Target, a DUF1857 family protein from Pseudomonadota: MKKRTAIPVNPEGEPRLTRAQAWKGLELKARDACLFLVPGLCTRCEVVEESATHLVREATIRGYDLREIVTLEPESKVAFFQAAGPRKGVTVNELFEDEEGALQLCFYSMPCAT
Starting binder, a nanobody (VHH): EVQLLESGGGLVQAGDSLRLSCAASGRSLSNYNVGWFRQAPGKEREFVAAIDALSGSTYYADSVKGRFTISRDNAKNTVYLQMNSLKPEDTAIYYCAATPPLFGFSLRDQDDYTYWGQGTQVTVSS

The predicted pose of the binder on its target:
């Protein structure tokens, strides 16, 4: 098991997002990292290739030029692999429902088999 | 980044209506959560209203429910606060704020908003 962190999508007293609406948020993040990062931390993020199941994006984050292959499983998970950049392995953002049926967002990493 | 500019404030009588505008430049507000906050003299800034970017749902402080309406016009890159049945207690500087639709954060918590306007004064006399 890789290290995981989970947060509630719908914390108490907040808007009640459906899984589809939460997925729209993950799609925005997959397409434009700069939208979600501290101003100035990300200076460029462009989708340069796209298909039904993945996209390739190029970004400049903390001064590093990155090329990431992003795999999309609708309403379930987004996986990020840096084809060019300093990070090894795969980072995953995954939507799931806990035992009470409450929607959660989990972040975790997996090493590459290379 | 996004720059926010509020307008539409002024001096009105109790019972009047007023519409505030929050115009954005730099980036489109269509993908941002937008909130209105206000600060009365000698008081802490408090939540007024918000609109969620992902769901379109609107949220209001109890003190303004039924009187205030937040709305979004993406074509004008502007968010509005329609304030009806104004009371002297509504006197404050009104601030517009925006933040990306992050999970685990509160639309009601001013510390979770990234971008802020300079504010517009609303004064309601009795």

Numbering runs sequentially along each chain as shown, so it does not follow antibody numbering schemes. The nanobody meets a mostly greasy surface on the target. Helix residues A22, G25, L28, L35 and F36 form much of it, with L105 on a strand and L17, P15 and P39 in loops. Polar features lie among them: the acidic D32 and E14, the basic K24, and the backbone of G13. In the starting design, R27 in CDR1 forms a salt bridge with target D32, Y32 in CDR1 sits against L35, L54 in CDR2 covers L17, K24 and G25, and CDR3 supplies most of the rest.

Every structure here is computed, and every effect is inferred from how a structure-prediction model rates the interface; nothing was measured. Each mutant is compared with the parent, the best design so far, and replaces it only if it comes out ahead. In Y100W, tyrosine 100 becomes tryptophan; a slash joins substitutions made together.

Q: The starting design is the first parent. What does G104S/D112G, two substitutions in CDR3, do to it?

A: The mutant comes out ahead in the prediction and becomes the parent. The contacts say little about why. G104 only grazes target P8 and P11, and S104 has no steady contact; position 112 has none before or after. The one visible gain is elsewhere, where L102 now reaches target L105. Credit cannot be divided between the two.

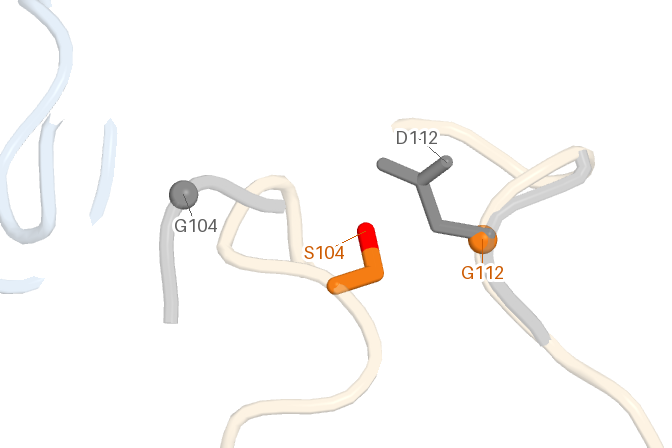
G104S and D112G, with the old binder laid onto the new pose; old side chains are gray and new ones orange, and no target residue (blue in these views) is close enough to be drawn. These views use one predicted model apiece and draw its polar contacts as dashes; only those that persist from model to model count as bonds in the text.

Q: What follows from Y32R/S106R, one substitution in CDR1 and one in CDR3?

A: It is expected to hurt badly, so the parent stays. In the parent, Y32 lies against target L35 and S106 against target E14. The model finds no dependable placement for the mutant, so its new contacts cannot be read. One plausible reason is that R32 brings a charge to a spot where an aromatic ring had met a greasy leucine. The pair does not show what S106R would do alone.

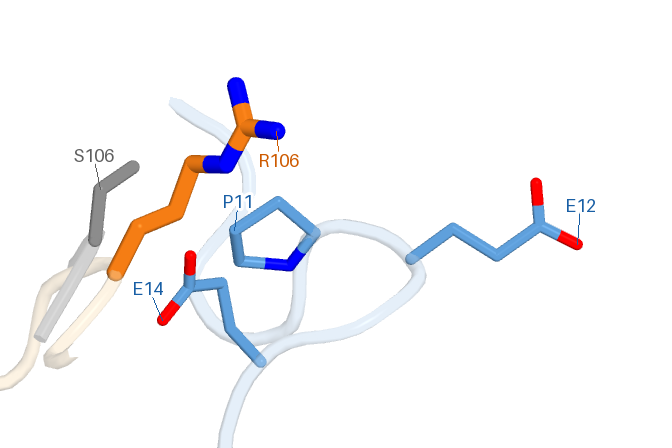
S106R, with the mutant laid onto the earlier design's pose, near target P11, E12 and E14.

Q: P100, P101 and L107 are all in CDR3. How does P100E/P101N/L107S fare?

A: Binding is predicted to diminish sharply, and the parent is kept. P100 touches target L35 and F36, P101 touches F36, and L107 touches P15 while its backbone hydrogen-bonds to E14. No trustworthy pose emerges for the mutant. All three substitutions replace greasy side chains with charged or polar ones, which probably suits this greasy surface poorly, though no single one can be blamed.

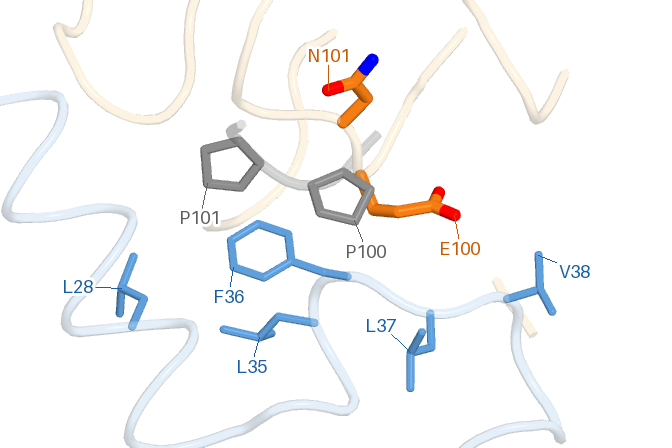
P100E and P101N, near target L28, L35, F36, L37 and V38.

Q: What does N31T/L102F, in CDR1 and CDR3, change?

A: This mutant falls behind in the prediction, and the parent remains. T31 keeps its contact with target L28 but loses L35. F102 keeps G25, L26 and L105 and adds A22, while the neighbouring F103 gains L37. On balance contacts are added, so they do not explain the result; a larger greasy side chain is not automatically a better one.

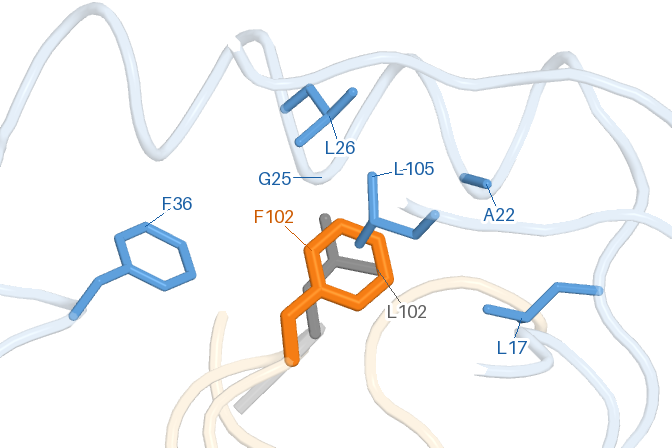
L102F, near target L17, A22, G25, L26, F36 and L105.

Q: Y113, in CDR3, has no steady contact with the target. What does Y113L do by itself?

A: It is expected to hurt, so it is not carried forward. L113 does find target L37 and V38, and P101 adds L35, but the pose shifts and F105 loses I7, V9 and P11. The likely reason is that the greasy contacts gained at one end of CDR3 do not make up for those lost at F105.

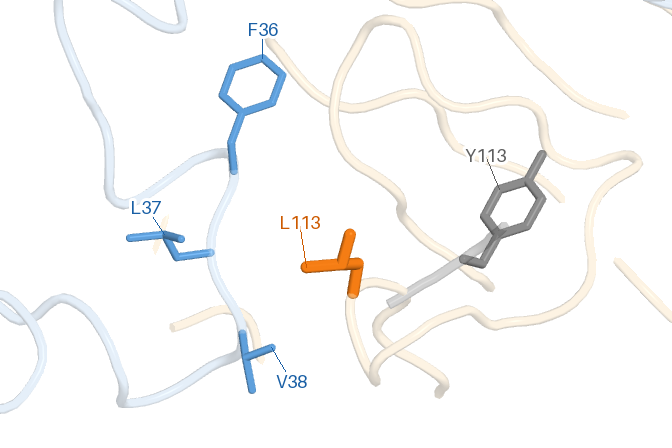
Y113L, with the old binder laid onto the new pose, near target F36, L37 and V38.

Q: How does the parent take Y32G/S55G/F105K, which touches CDR1, CDR2 and CDR3 at once?

A: Predicted binding drops heavily, and the parent stands. Y32 had covered target L35, S55 had only grazed L17 and Q21, and F105 had sat against I7, V9 and P11. The mutant has no reliable pose. Lysine probably fits badly where F105 meets greasy residues, but the loss of the ring at position 32 is tested in the same step.

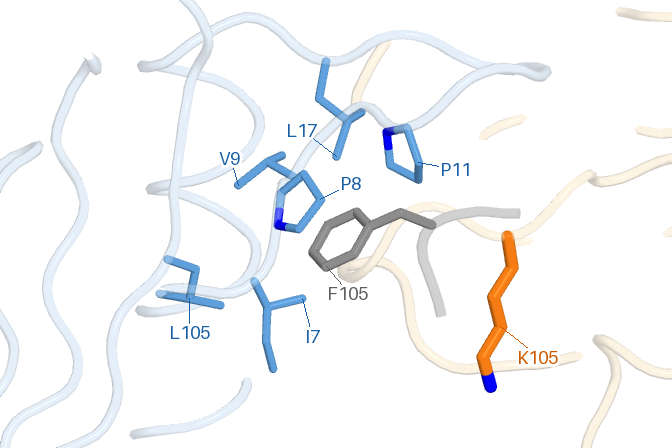
F105K, near target I7, P8, V9, P11, L17 and L105.

Q: F105Y/R108H makes two milder swaps in CDR3. What is the result?

A: The mutant comes out behind, and the parent is unchanged. Y105 keeps target I7 but loses V9 and P11. R108 had hydrogen-bonded to the backbone of G13 through its side chain and to E14 through its own backbone, and had rested on E14; H108 merely grazes E14. F103 gains L105 in partial return. Histidine carries less positive charge than arginine, which may weaken its hold beside acidic E14, but F105Y may share the blame.

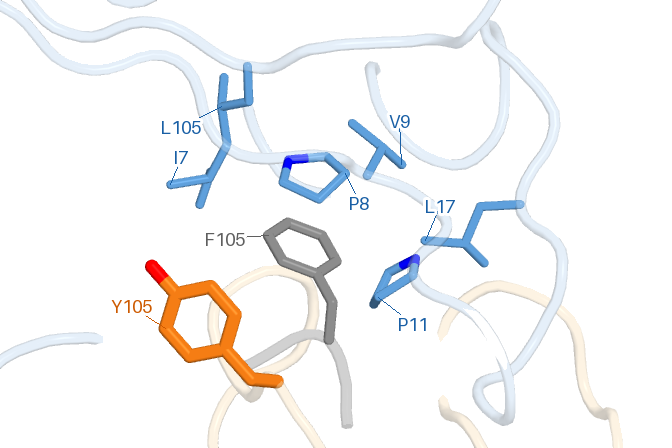
F105Y, near target I7, P8, V9, P11, L17 and L105.

Q: What about D52V/P100Y/R108K, one substitution in CDR2 and two in CDR3?

A: It is predicted to diminish binding by a wide margin, so nothing is carried forward. D52 had only a glancing contact with target L17, P100 covered L35 and F36, and R108 held G13 and E14. No confident arrangement replaces these. R108K keeps the positive charge, so loss of charge there cannot be the cause. Tyrosine may be too bulky for the place of P100, but that remains a guess among three changes.

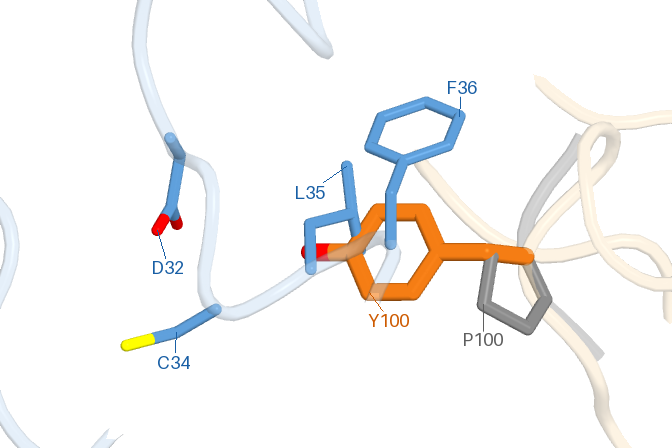
P100Y, with the mutant laid onto the earlier design's pose, near target D32, C34, L35 and F36.

Q: S106R returns, now paired with a CDR2 substitution, as D52N/S106R. How does the mutant rank?

A: It is expected to help, and it becomes the new parent. N52 still just grazes target L17. R106 moves from S106's contact with E14 to one with P11. Elsewhere, L102 gains F36 and F105 gains L17, while F103 loses F36 and L107 loses P15. Swapping a neutral serine for a positive arginine near acidic E14 may help, though D52N could contribute too. Arginine at 106 is evidently tolerable when Y32 is left intact.

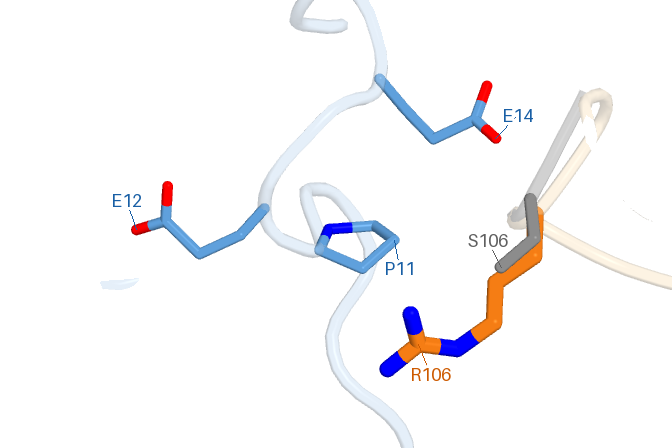
S106R, near target P11, E12 and E14.

Q: Y113L is now made alone in this new parent, which carries N52 and R106. What does it do here?

A: This time it is predicted to boost binding, and L113 is carried forward. The side chain again meets target L37 and V38. S57 gains P15, L102 gains A22 and F103 gains I7, against the loss of E1 to P39, P100 to L35 and L102 to F36. Leucine offers a greasy match to L37 and V38, and here F105 is not listed as losing contacts, as it was before. The same substitution can rank differently in different parents.

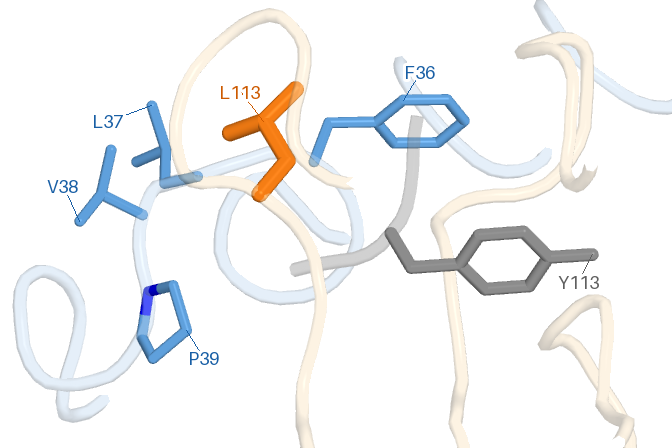
Y113L, with the old binder laid onto the new pose, near target F36, L37, V38 and P39.

Q: What does V34T/S104A/Q110E do, with one substitution in CDR1 and two in CDR3?

A: Almost nothing: the prediction rates it level with the parent, which stays. Positions 34 and 110 have no steady target contact before or after. S104 gives up a hydrogen bond to target E14, though A104 still rests against that residue. L102 regains F36 while F103 loses F107. The small gains and losses may simply cancel.

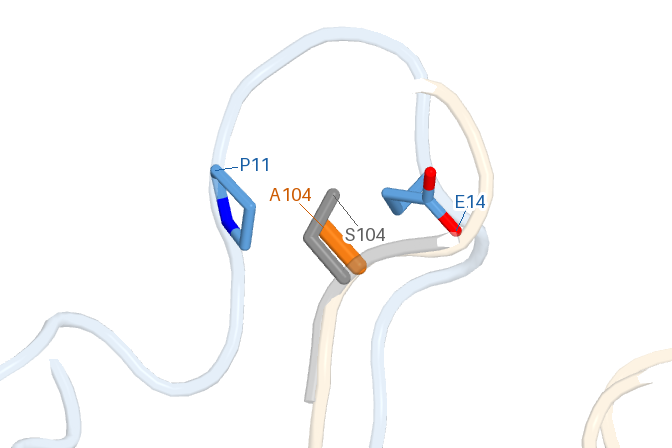
S104A, near target P11 and E14.

Q: And Q110E by itself?

A: It makes no real difference, and the parent is kept. Neither Q110 nor E110 has a steady contact with the target, which fits the flat result. Even a new negative charge seems to matter little at this CDR3 position.

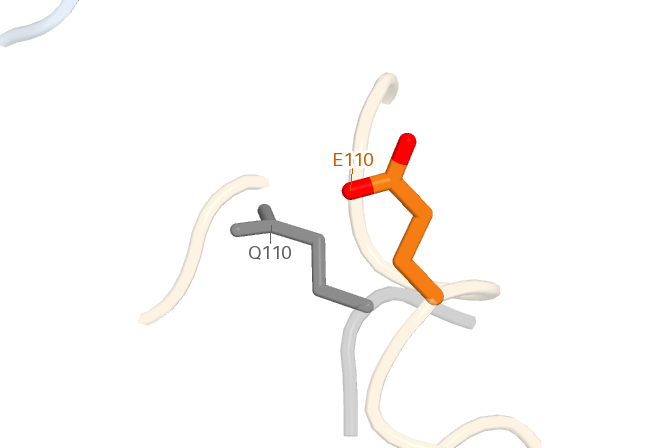
Q110E; no target residue is close enough to be drawn.

Q: N52, in CDR2, only grazes target P15 and L17. What does N52W do alone?

A: It is expected to hurt a great deal, so the parent remains. W52 does settle on target E14 and P15, and F103 gains F36. Yet S104 loses E14, the F105 backbone loses its hydrogen bond to E14, and the R106 side chain loses its bond to the backbone of G13. The large tryptophan probably crowds CDR3 out of its place around E14. Because this is a single substitution, the drop belongs to it.

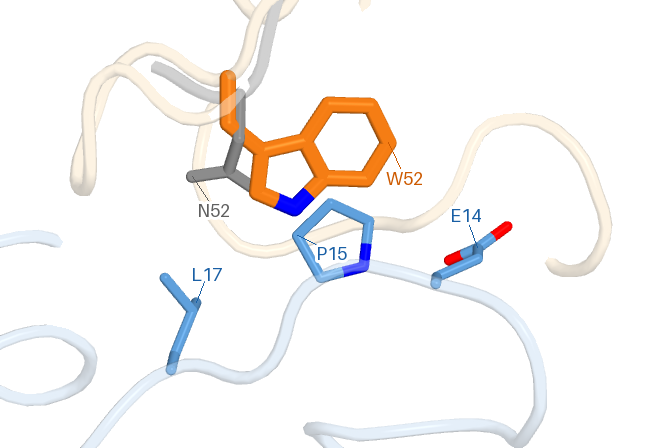
N52W, near target E14, P15 and L17.

Q: What is the effect of S57T/T99R/S104A, with one substitution in CDR2 and two in CDR3?

A: The mutant moves ahead in the prediction and becomes the parent. T57 keeps S57's contact with target P15, position 99 touches nothing steadily before or after, and A104 keeps E14 without the hydrogen bond. L102 gains F36, a greasy contact that may help. The contacts do not show which substitution matters most.

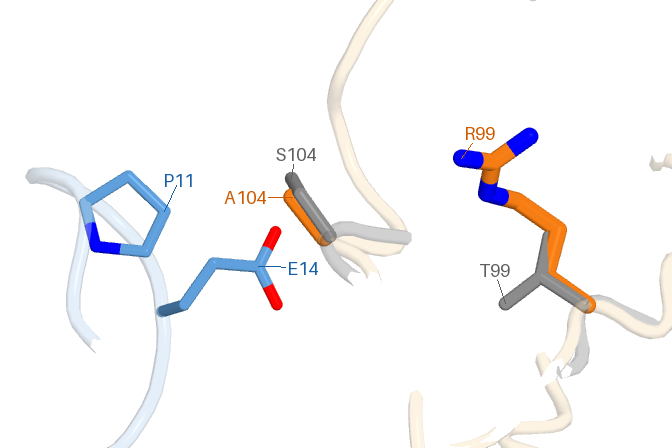
S104A and T99R, near target P11 and E14.

Q: How does Y32I/L54E, in CDR1 and CDR2, compare with this parent?

A: It falls far behind, and the parent stands. Y32 had covered target L35, and L54 had covered L17, K24 and G25. The model settles on no dependable pose for the mutant. Glutamate probably suits greasy L17 poorly, even with basic K24 nearby. I32 is greasy but lacks the aromatic ring, and its own share of the loss is unknown.

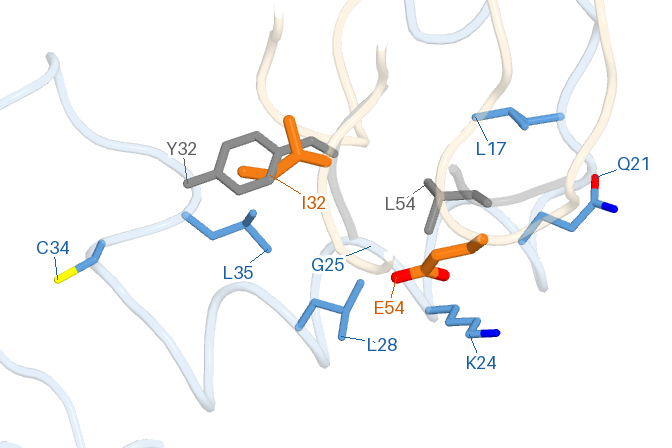
L54E and Y32I, with the mutant laid onto the earlier design's pose, near target L17, Q21, K24, G25, L28, C34 and L35.

Q: L54I/T57G stays within CDR2. What comes of it?

A: A large drop in predicted binding, so neither substitution is kept. I54 holds target L17 and K24 and picks up Q21, but loses G25. G57 barely reaches P15, where T57 had made a firm contact. In CDR3, L102 trades F36 for L105, F103 gains F36 and A104 gains P11. Glycine has no side chain to cover P15, a likely part of the cost, though L54I may add to it.

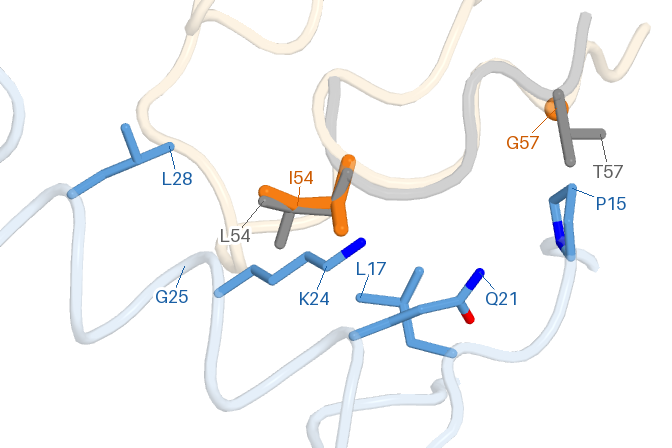
L54I and T57G, near target P15, L17, Q21, K24, G25 and L28.

Q: What does P100W/F105Y/L113I do, all within CDR3?

A: It is predicted to diminish binding severely, and the parent holds. W100 gathers many contacts: G25, L26, K29, L35, F36, L105 and F107 on the target, plus a hydrogen bond to the backbone of G25. Y105 keeps its backbone bond to E14. But P101 loses both L35 and F36, L102 swaps F36 for L105, and I113 only grazes V38. The bulk of tryptophan may push its neighbours aside, so more contacts at one residue need not mean a better interface.

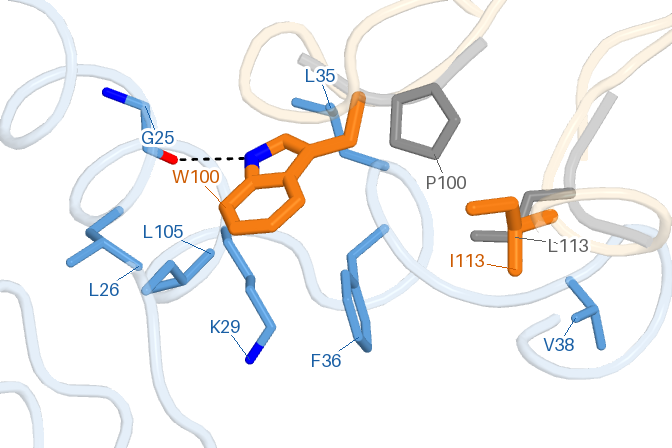
P100W and L113I, near target G25, L26, K29, L35, F36, V38 and L105.

Q: How does P101W/R106N/Y115N, also in CDR3, turn out?

A: It is expected to hurt badly, and the parent stays. P101 had covered target L35 and F36, Y115 had covered P39, and R106 had held the G13 backbone with its side chain and E14 with its backbone. No reliable pose survives. Asparagine lacks arginine's positive charge beside E14, which may be part of the cost, but the three changes cannot be separated.

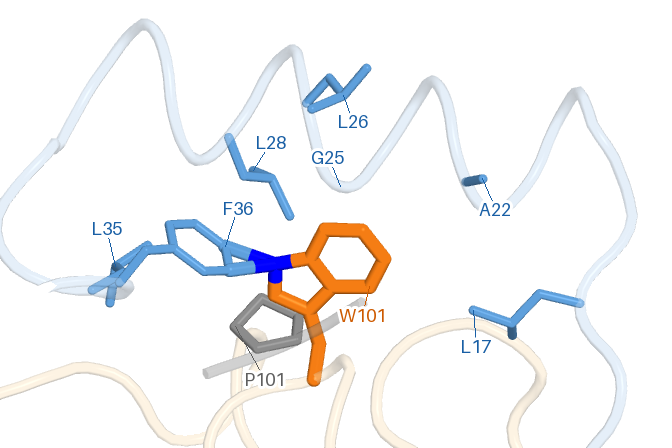
P101W, near target L17, A22, G25, L26, L28, L35 and F36.

Q: Which design is best overall?

A: The parent that still stands, which carries D52N/S57T/T99R/G104A/S106R/D112G/Y113L relative to the start. It is predicted to bind far better than the starting design, with a confident modelled interface.

Final design: EVQLLESGGGLVQAGDSLRLSCAASGRSLSNYNVGWFRQAPGKEREFVAAINALSGTTYYADSVKGRFTISRDNAKNTVYLQMNSLKPEDTAIYYCAARPPLFAFRLRDQDGLTYWGQGTQVTVSS

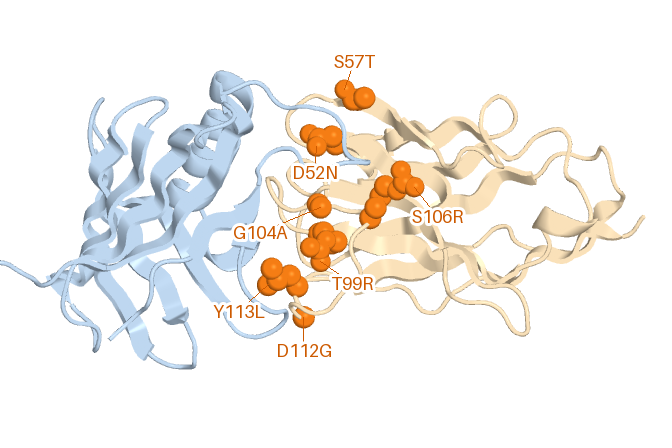
The whole final complex, with the target pale blue, the binder pale orange, and the side chains that differ from the start as orange spheres.

Q: What does this target want from a binder?

A: The predictions favor a compact, greasy CDR3 against target L35 and F36. P100 and P101 serve there, and every replacement tried, whether charged, polar or bulky and aromatic, sits in a mutant that falls far behind. Y32 should stay aromatic beside L35: arginine, glycine and isoleucine all appear in heavy losses, though never alone. L54 looks best kept as leucine over L17, K24 and G25, and position 57 wants a small side chain such as threonine, not glycine, against P15.

Around E14 and G13, the predictions favor arginine at 106, with the F105 backbone also bonding to E14. Phenylalanine is the safer choice at 105, since lysine and tyrosine appear only in losing combinations. Position 52 should stay small, as tryptophan alone is costly there. Leucine at 113 suits L37 and V38, but its benefit depends on the rest of the design, and Y115 is worth keeping over P39. R27, paired with D32, was never varied.

Above all, avoid charge on the greasy patch and bulk that displaces neighbouring contacts. Position 110 appears free to change, and 104 accepts small residues. Most of these lessons come from substitutions made together, so they are leads to test one at a time, not settled rules.